User: The target is single-stranded DNA-binding protein from Sphingobacteriaceae.

Target sequence: MYSNTGLNKVILVGYITREPRLHTYKDNSQQLVFTITTNEIIRSNNGEIEHTENHHIKIDTNHSALKHITLKKGDMVYVQGKLQTTAHIDEQHIKRYKTEVVANAIEFFKSSLPESLVQDIPQ

Starting nanobody, numbered sequentially along the chain: QVQLVESGGGLVQAGGSLRLSCAASGRTDGIILMGWFRQAPGKEREFVAVVVLFFGMKDYAHSVKGRFTISRDNAKNTVYLQMNSLKPEDTAVYYCAVLQAGDDGKPGRYWGQGTQVTVSS

Backbone model:
């Protein structure tokens, strides 16, 4: 599973902005898929511009990085992994690319606020 | 291991100000973000503020927005929490926290021992 011909490492810190979901493949393997949104400020000649980027994350559900972790929309998390780009031909015969992060480490910094748990209200 | 030392807590009258400091020492490479949590007696620890060190992104709990400001001194691996317009409900032990990438690439979340802030009416 290792490649010695290059380095492919991604580190992300941001908020989960879409509810994590399970995806089951035909061989019965399962992945957890979710979106991390990052914000940054890009300085330009016209001042500062806020840039928001959505990152699609996937990780095998039995991966050790998920032990003792339950991910929810609204959590601030750290993710480490690698880029994976796949391609397919759409129904208009155009080659489309999908770039995802395959995670191998995940950690919370901030989980959902406790008062939302008392009221049973989603974050 | 990273070591976190909070300072600047104390007793202050409502409406007053305090500035908390958190200095990171020891193994400080790989720190991704630093922030503050607080815990009042009988309550769960709650998020207060965070700064992401590489990008400078900041976020605050709703209850402190406009009153508290997190800032960073890059040269000292130190973050500060400027707390203005303090209220009795801000009384808590304030904890510094970091998220740090490990040598093996696994992240770790680390806490200081806390500093007491007491706001009297």
């Amino acid at each position: 599973m290792y490649s010695n011909t290059g380095l492919n490492k991604v580190i992300l810190v941001g908020y989960i902005t879409r509810e994590p979901r399970l995806h089951t493949y035909k061989d019965n393997s399962q992945q957890l898929v979710f979106t991390i949104t990052t914000n940054e400020i890009i300085r330009s000649n016209n001042g500062e511009i806020e840039h928001t980027e959505n990152h699609h994350i996937k990780i095998d559900t039995n991966h050790s990085a998920l032990k003792h972790i339950t991910l929810k929309k609204g959590d601030m998390v750290y993710v480490q992994g690698k880029l994976q780009t796949t391609a397919h031909i759409d129904e208009q015969h155009i080659k489309r690319y999908k770039t995802e992060v395959v995670a191998n480490a995940i950690e919370f910094f901030k989980s959902s606020l406790p008062e939302s748990l008392v009221q049973d209200i989603p974050q | 291991q990273v070591q976190l030392v909070e300072s600047g807590g104390g007793l202050v009258q409502a409406g007053g100000s305090l500035r908390l400091s958190c200095a990171a020492s020891g193994r400080t490479d790989g720190i991704i973000l630093m922030g503050w949590f607080r815990q009042a007696p009988g309550k769960e620890r709650e998020f207060v503020a965070v700064v992401v060190l590489f990008f400078g992104m900041k976020d605050y709990a709703h209850s402190v927005k406009g009153r508290f400001t997190i800032s960073r001194d890059n040269a000292k691996n130190t973050v500060y929490l400027q707390m203005n317009s303090l209220k009795p409900e801000d009384t808590a032990v304030y904890y510094c926290a970091v998220l740090q990438a490990g040598d093996d690439g696994k992240p770790g979340r680390y806490w200081g021992q806390g500093t007491q802030v007491t706001v009297s009416s």

Model: Every structure and outcome here comes from computational prediction, not from an assay.

User: Say whether Leu33Phe with Lys106Tyr raises the nanobody's binding.

Model: It doesn't; it lowers predicted binding. Leu33 in CDR1 rests against target Val13, Met76 and Phe109, while Lys106 in CDR3 has no steady partner. The variant cannot be placed reliably. A rigid ring may fit poorly at 33, but the trial does not separate the substitutions. The starting sequence remains the working design.

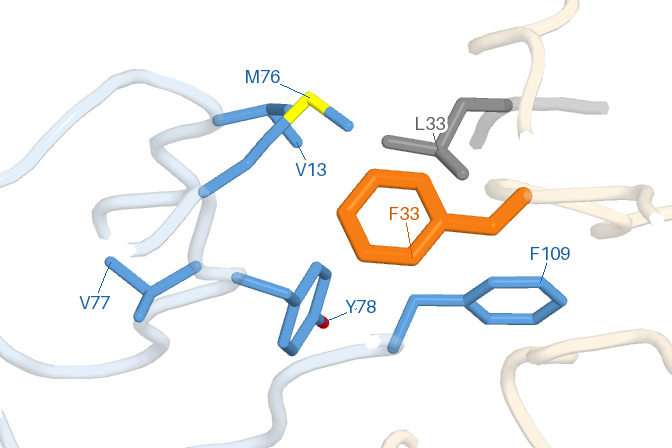
Leu33Phe near target Val13, Met76 and Phe109, with the old side chain gray, the new one orange and target residues blue. The close-ups each come from a single predicted structure, whose polar contacts are dashed; only those that persist from model to model count as bonds in the text.

User: Quick question: does Ile32Leu make it bind better?

Model: Yes, predicted binding goes up. Both side chains at this CDR1 position lie against target Val13 and Tyr78, so the contacts alone don't explain the gain. Leucine branches farther from the backbone, which may suit this hydrophobic patch. Leu32 joins the working design.

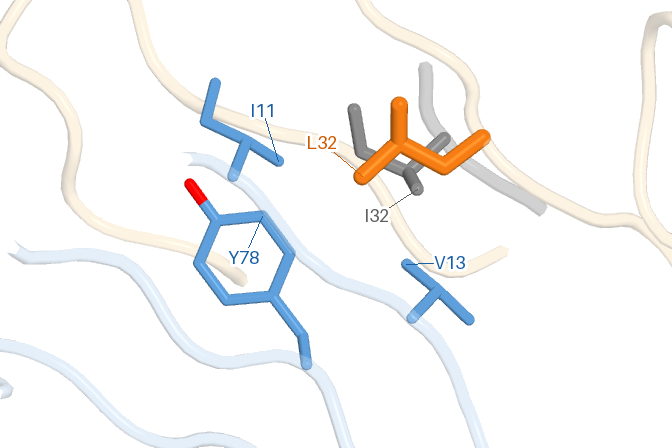
Ile32Leu beside target Ile11, Val13 and Tyr78.

User: Does Pro107Ala hurt binding?

Model: No, it is predicted to help. The CDR3 proline touches target Tyr78, Ala105 and Glu107, whereas alanine keeps only Tyr78. Binder Leu99 loses target Phe109, but the backbone of binder Gly105 gains a hydrogen bond to Tyr78. Removing proline's constraint may let the loop settle into that bond. Ala107 is carried forward.

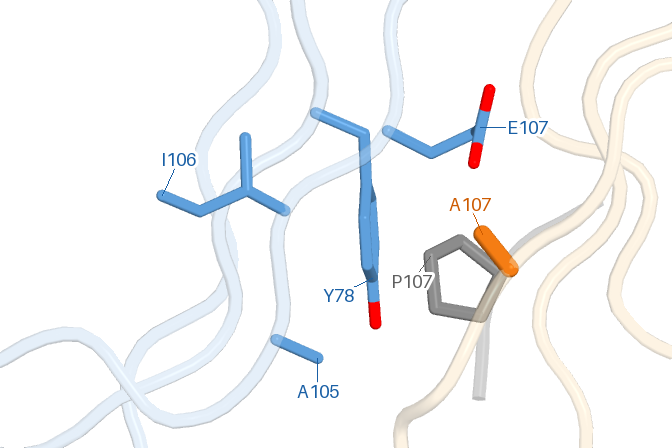
Pro107Ala with target Tyr78, Ala105 and Glu107.

User: Sort Gly105Asp into one of three bins: stronger binder, weaker binder, or no change.

Model: Weaker binder, by a large predicted margin. This CDR3 position loses its backbone hydrogen bond to target Tyr78, and aspartate finds no lasting partner. Binder Leu99 also trades target Glu107 for Val13 and Phe109. Glycine may permit a loop shape that aspartate disfavors, and it stays.

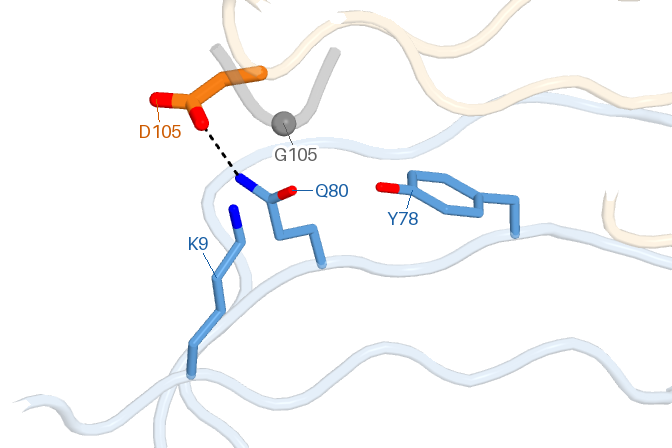
Gly105Asp near target Lys9, Tyr78 and Gln80.

User: Is Gly35Tyr with Leu99Tyr harmful or helpful?

Model: Harmful, according to the prediction. Gly35 in CDR1 only grazes target Phe109, and Leu99 in CDR3 sits against target Tyr78 and Glu107. The new Tyr35 hydrogen-bonds to the target backbone at Phe108, and Tyr99 does so at Ile106 while touching Ala105 and Glu107. The nanobody docks differently, perhaps to accommodate the rings, so new hydrogen bonds need not mean a better fit. Neither substitution is kept.

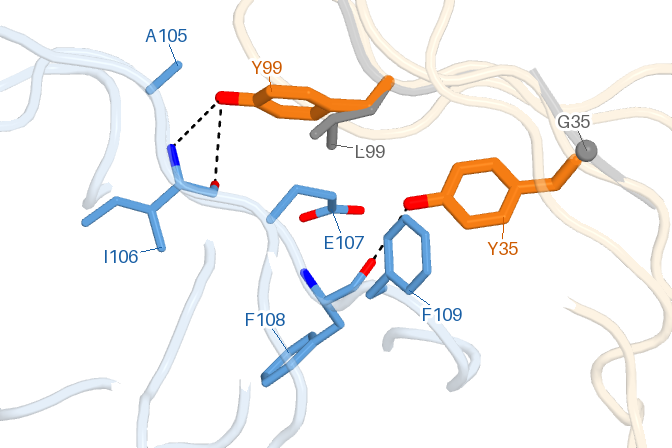
Gly35Tyr and Leu99Tyr along target Ala105 to Phe109, with the old binder laid onto the new pose.

User: How does Leu99His look for binding?

Model: Poor; predicted binding deteriorates sharply. Leucine lies against target Tyr78 and Glu107, and with histidine no dependable arrangement emerges. A polar ring is probably a poor replacement for an aliphatic side chain here. Leu99 stays.

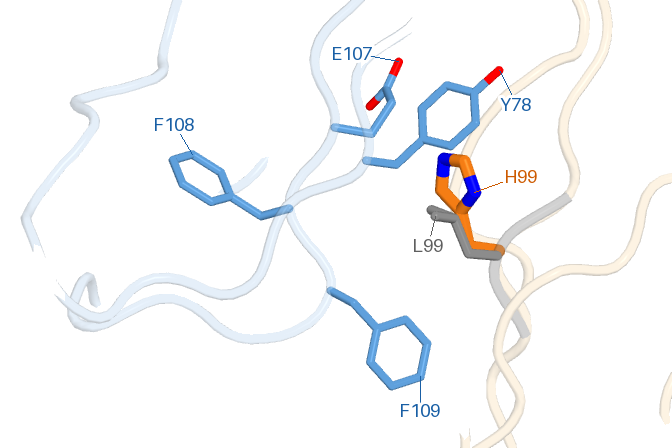
Leu99His beside target Tyr78, Glu107 and Phe109.

User: Say whether Leu32Ala raises binding.

Model: It doesn't; it greatly lowers modelled binding. Leucine reaches target Val13 and Tyr78, while alanine merely brushes Val13. Hydrogen bonds from binder Gly105 to Tyr78 and from binder Glu44 to the target's Ser116 backbone also vanish. Binder Leu33 and Leu99 pick up target Val13 and Phe109 respectively, but apparently cannot replace the missing bulk. Leu32 is retained.

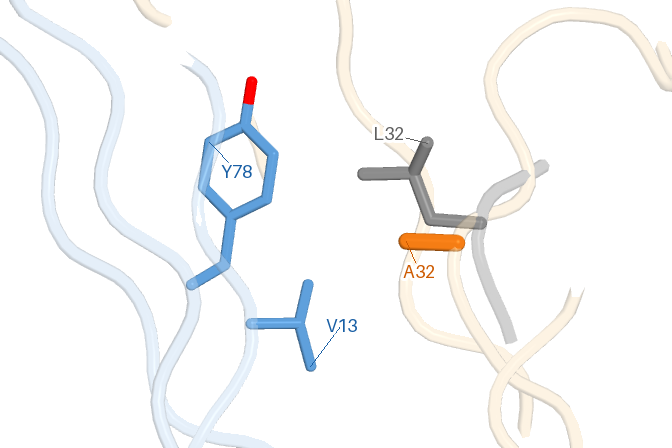
Leu32Ala with target Val13 and Tyr78.

User: Does Ala107Val with Tyr110His make it bind better?

Model: No, it is predicted to bind much worse. In CDR3, valine keeps alanine's contact with target Tyr78 and adds Glu107. His110 hydrogen-bonds to target Gln123, where tyrosine only skimmed Ile121. Among other shifts, however, binder Ala101 and Gly105 both lose their hold on Tyr78. That may outweigh the additions, though neither substitution can be blamed alone. Both are dropped.

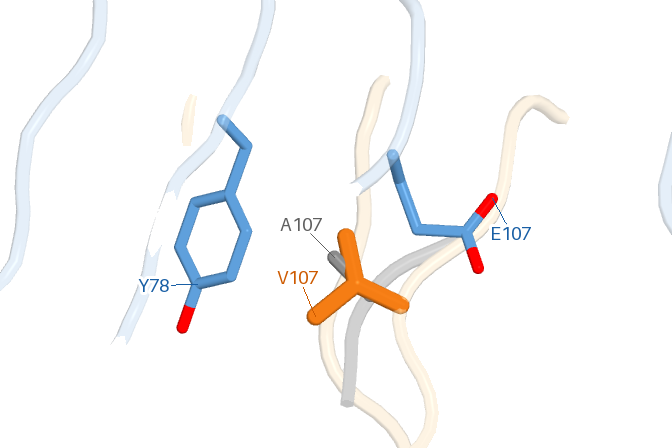
Ala107Val beside target Tyr78 and Glu107.

User: Does Asp59Ala hurt binding?

Model: Yes, it badly hurts predicted binding. Asp59 in CDR2 hydrogen-bonds to target Tyr15, and the alanine variant has no trustworthy placement. A methyl group cannot accept a bond from the tyrosine hydroxyl, which plausibly explains the loss. Asp59 stays.

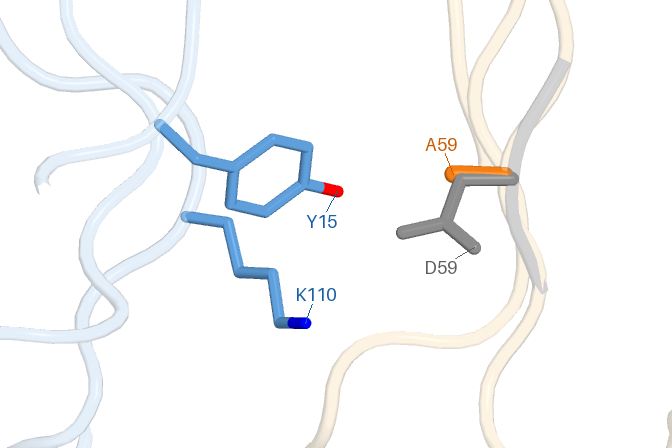
Asp59Ala near target Tyr15 and Lys110, with the variant laid onto the earlier pose.

User: Where does Ala97Met fall: stronger binder, weaker binder, or no change?

Model: A far weaker binder, as computed. Ala97, at the base of CDR3, sits against target Phe109. With methionine the complex becomes uncertain, possibly because there is little room beside that ring. The working design keeps alanine.

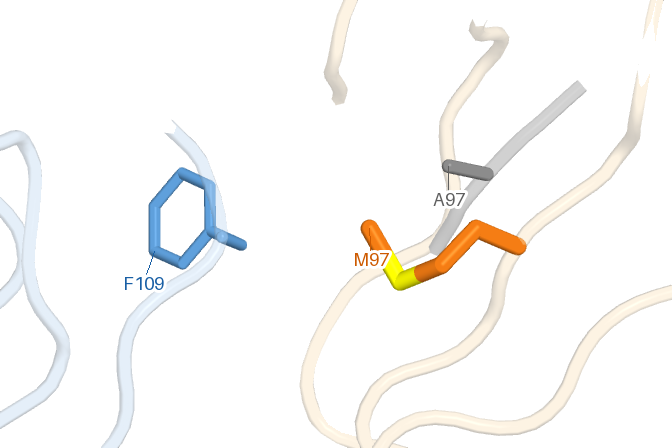
Ala97Met beside target Phe109.

User: Is Phe55Asn with Gly108Lys harmful or helpful?

Model: Helpful, the prediction suggests. Phe55 in CDR2 hardly reaches target Glu40, whereas asparagine hydrogen-bonds to the backbone of target Asn39. Position 108 in CDR3 only grazes target Glu107 before and after, and binder Leu33 gains contact with target Val13. Exchanging an underused ring for a bonding amide is a plausible reason, but the trial doesn't isolate it. Both substitutions enter the working design.

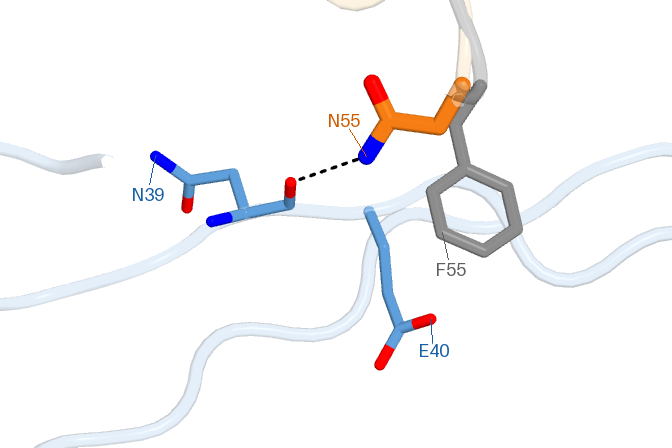
Phe55Asn with target Asn39 and Glu40.

User: How does Arg109Leu with Tyr110Ile look?

Model: Poor; expected binding falls steeply. In CDR3, Arg109 lies against target Phe109, hydrogen-bonds to its backbone and forms salt bridges with target Glu115 and Asp120. Binder Tyr110 has no stable contact. The variant finds no convincing position, and losing arginine's charge and hydrogen bonding seems the likelier cause. Neither substitution is adopted.

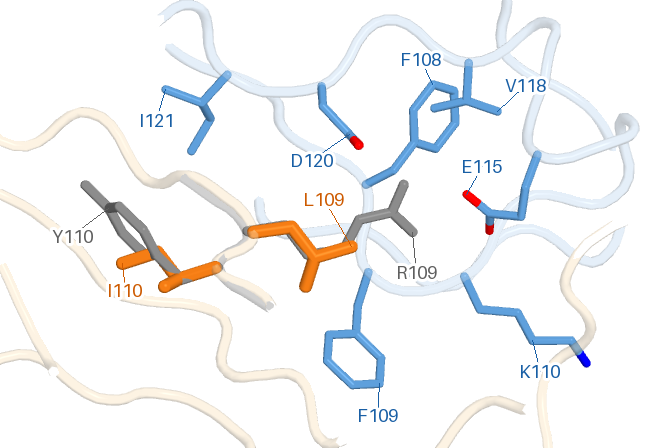
Arg109Leu and Tyr110Ile near target Phe109, Glu115 and Asp120, with the variant laid onto the earlier pose.

User: Say whether Gly105Ile raises binding.

Model: It doesn't; predicted binding drops. Isoleucine preserves glycine's backbone hydrogen bond to target Tyr78 and adds contact with target Lys9 and Gln80, so the contacts don't explain the result. Since aspartate also fares worse, the loop may depend on glycine's backbone freedom. Gly105 stays.

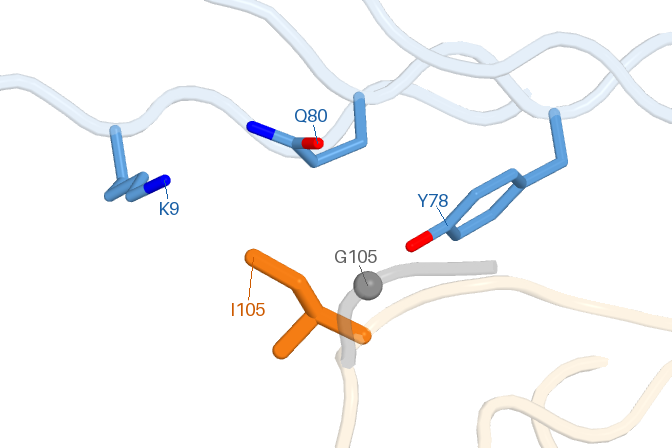
Gly105Ile with target Lys9, Tyr78 and Gln80.

User: Quick question: does Arg109Phe make it bind better?

Model: No, modelled binding is much worse, and the docking is unreliable. Phenylalanine could in principle stack against target Phe109, but its side chain offers neither arginine's hydrogen bond nor its salt bridges. Bulk alone seems insufficient, and Arg109 remains.

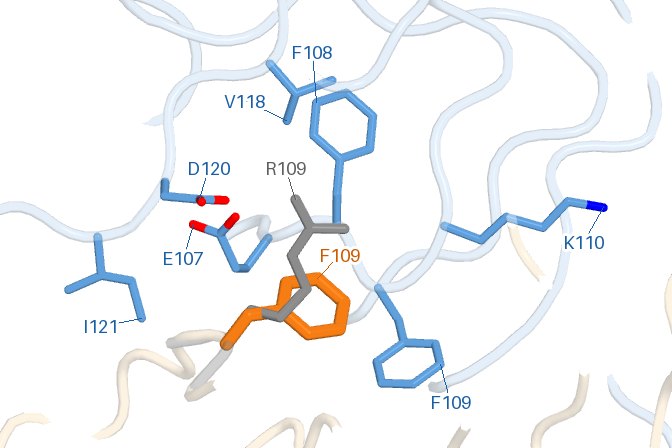
Arg109Phe near target Phe108, Phe109 and Asp120, with the variant laid onto the earlier pose.

User: Does Arg109Glu hurt binding?

Model: Yes, severely in the prediction, with no well-defined complex. Glutamate would put a negative charge where arginine pairs with target Glu115 and Asp120. Repulsion may contribute, but uncharged replacements also fare badly, so the loss of arginine's interactions is the simpler inference. The working design is unchanged.

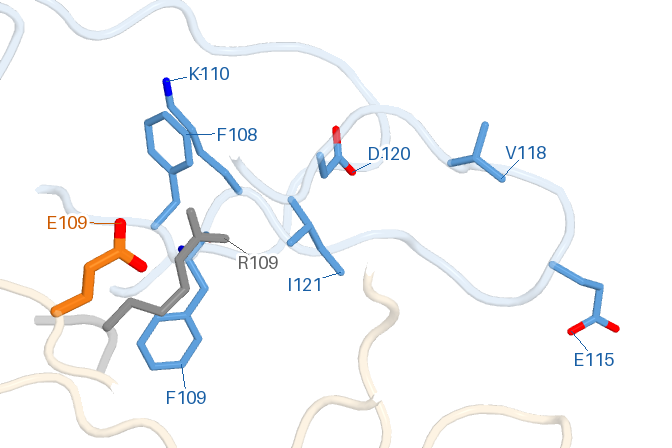
Arg109Glu with target Phe109, Glu115 and Asp120.

User: Sort Asp59Leu: stronger binder, weaker binder, or no change?

Model: A much weaker binder, as predicted. Leucine still touches target Tyr15 but loses aspartate's hydrogen bond to it. Together with the alanine trial, this suggests that the position needs a polar partner for the tyrosine. Asp59 is kept.

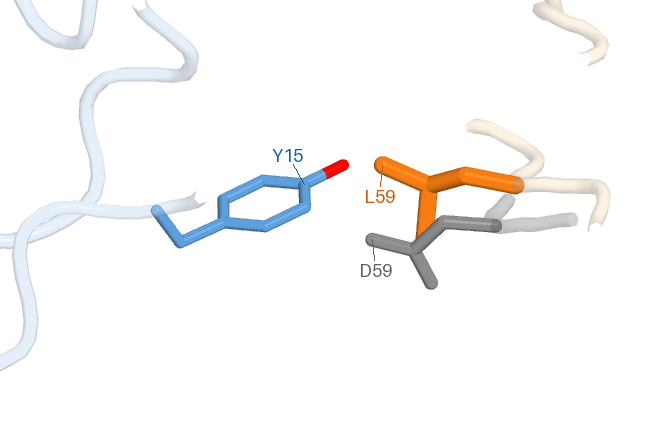
Asp59Leu beside target Tyr15.

User: Which design is best overall, and what does this target want from a binder?

Model: The best design carries Ile32Leu, Phe55Asn, Pro107Ala and Gly108Lys. It is predicted to bind far better than the start, with a confidently modelled interface.

Final sequence: QVQLVESGGGLVQAGGSLRLSCAASGRTDGILLMGWFRQAPGKEREFVAVVVLFNGMKDYAHSVKGRFTISRDNAKNTVYLQMNSLKPEDTAVYYCAVLQAGDDGKAKRYWGQGTQVTVSS

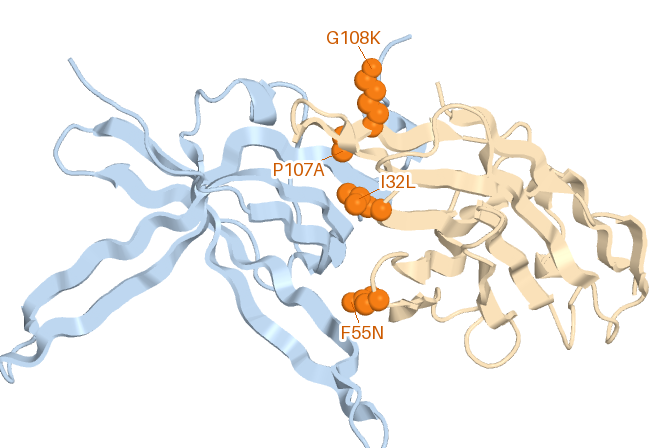
The whole final complex, with the target pale blue, the binder pale orange and the side chains that differ from the start as orange spheres.

The predictions favor closely fitted hydrophobic side chains over the target's strand residues Val13, Met76, Tyr78 and Phe109. Binder leucines at 32, 33 and 99 cover this patch, supported by Phe37, Val50 and a small Ala97. Around target Tyr78, they favor small CDR3 residues: Ala101 and Ala107 touch it, and Gly105 bonds to it through the backbone.

The preferred polar anchors are binder Asp59, for target Tyr15, and binder Arg109, for the target's Phe109 backbone and acidic Glu115 and Asp120. Binder Glu44 bonds to target Ser116, and Asn55 to the target's Asn39 backbone, although Asn55 is only tested alongside Lys108.

The predictions argue against replacing binder Asp59 or Arg109, shrinking Leu32, enlarging Ala97 or Gly105, or putting a polar ring at 99. Larger residues at 33, 35 and 107 are also suspect, though seen only in paired substitutions. Overall, they favor preserving the fit and the polar anchors over adding contacts with bigger side chains.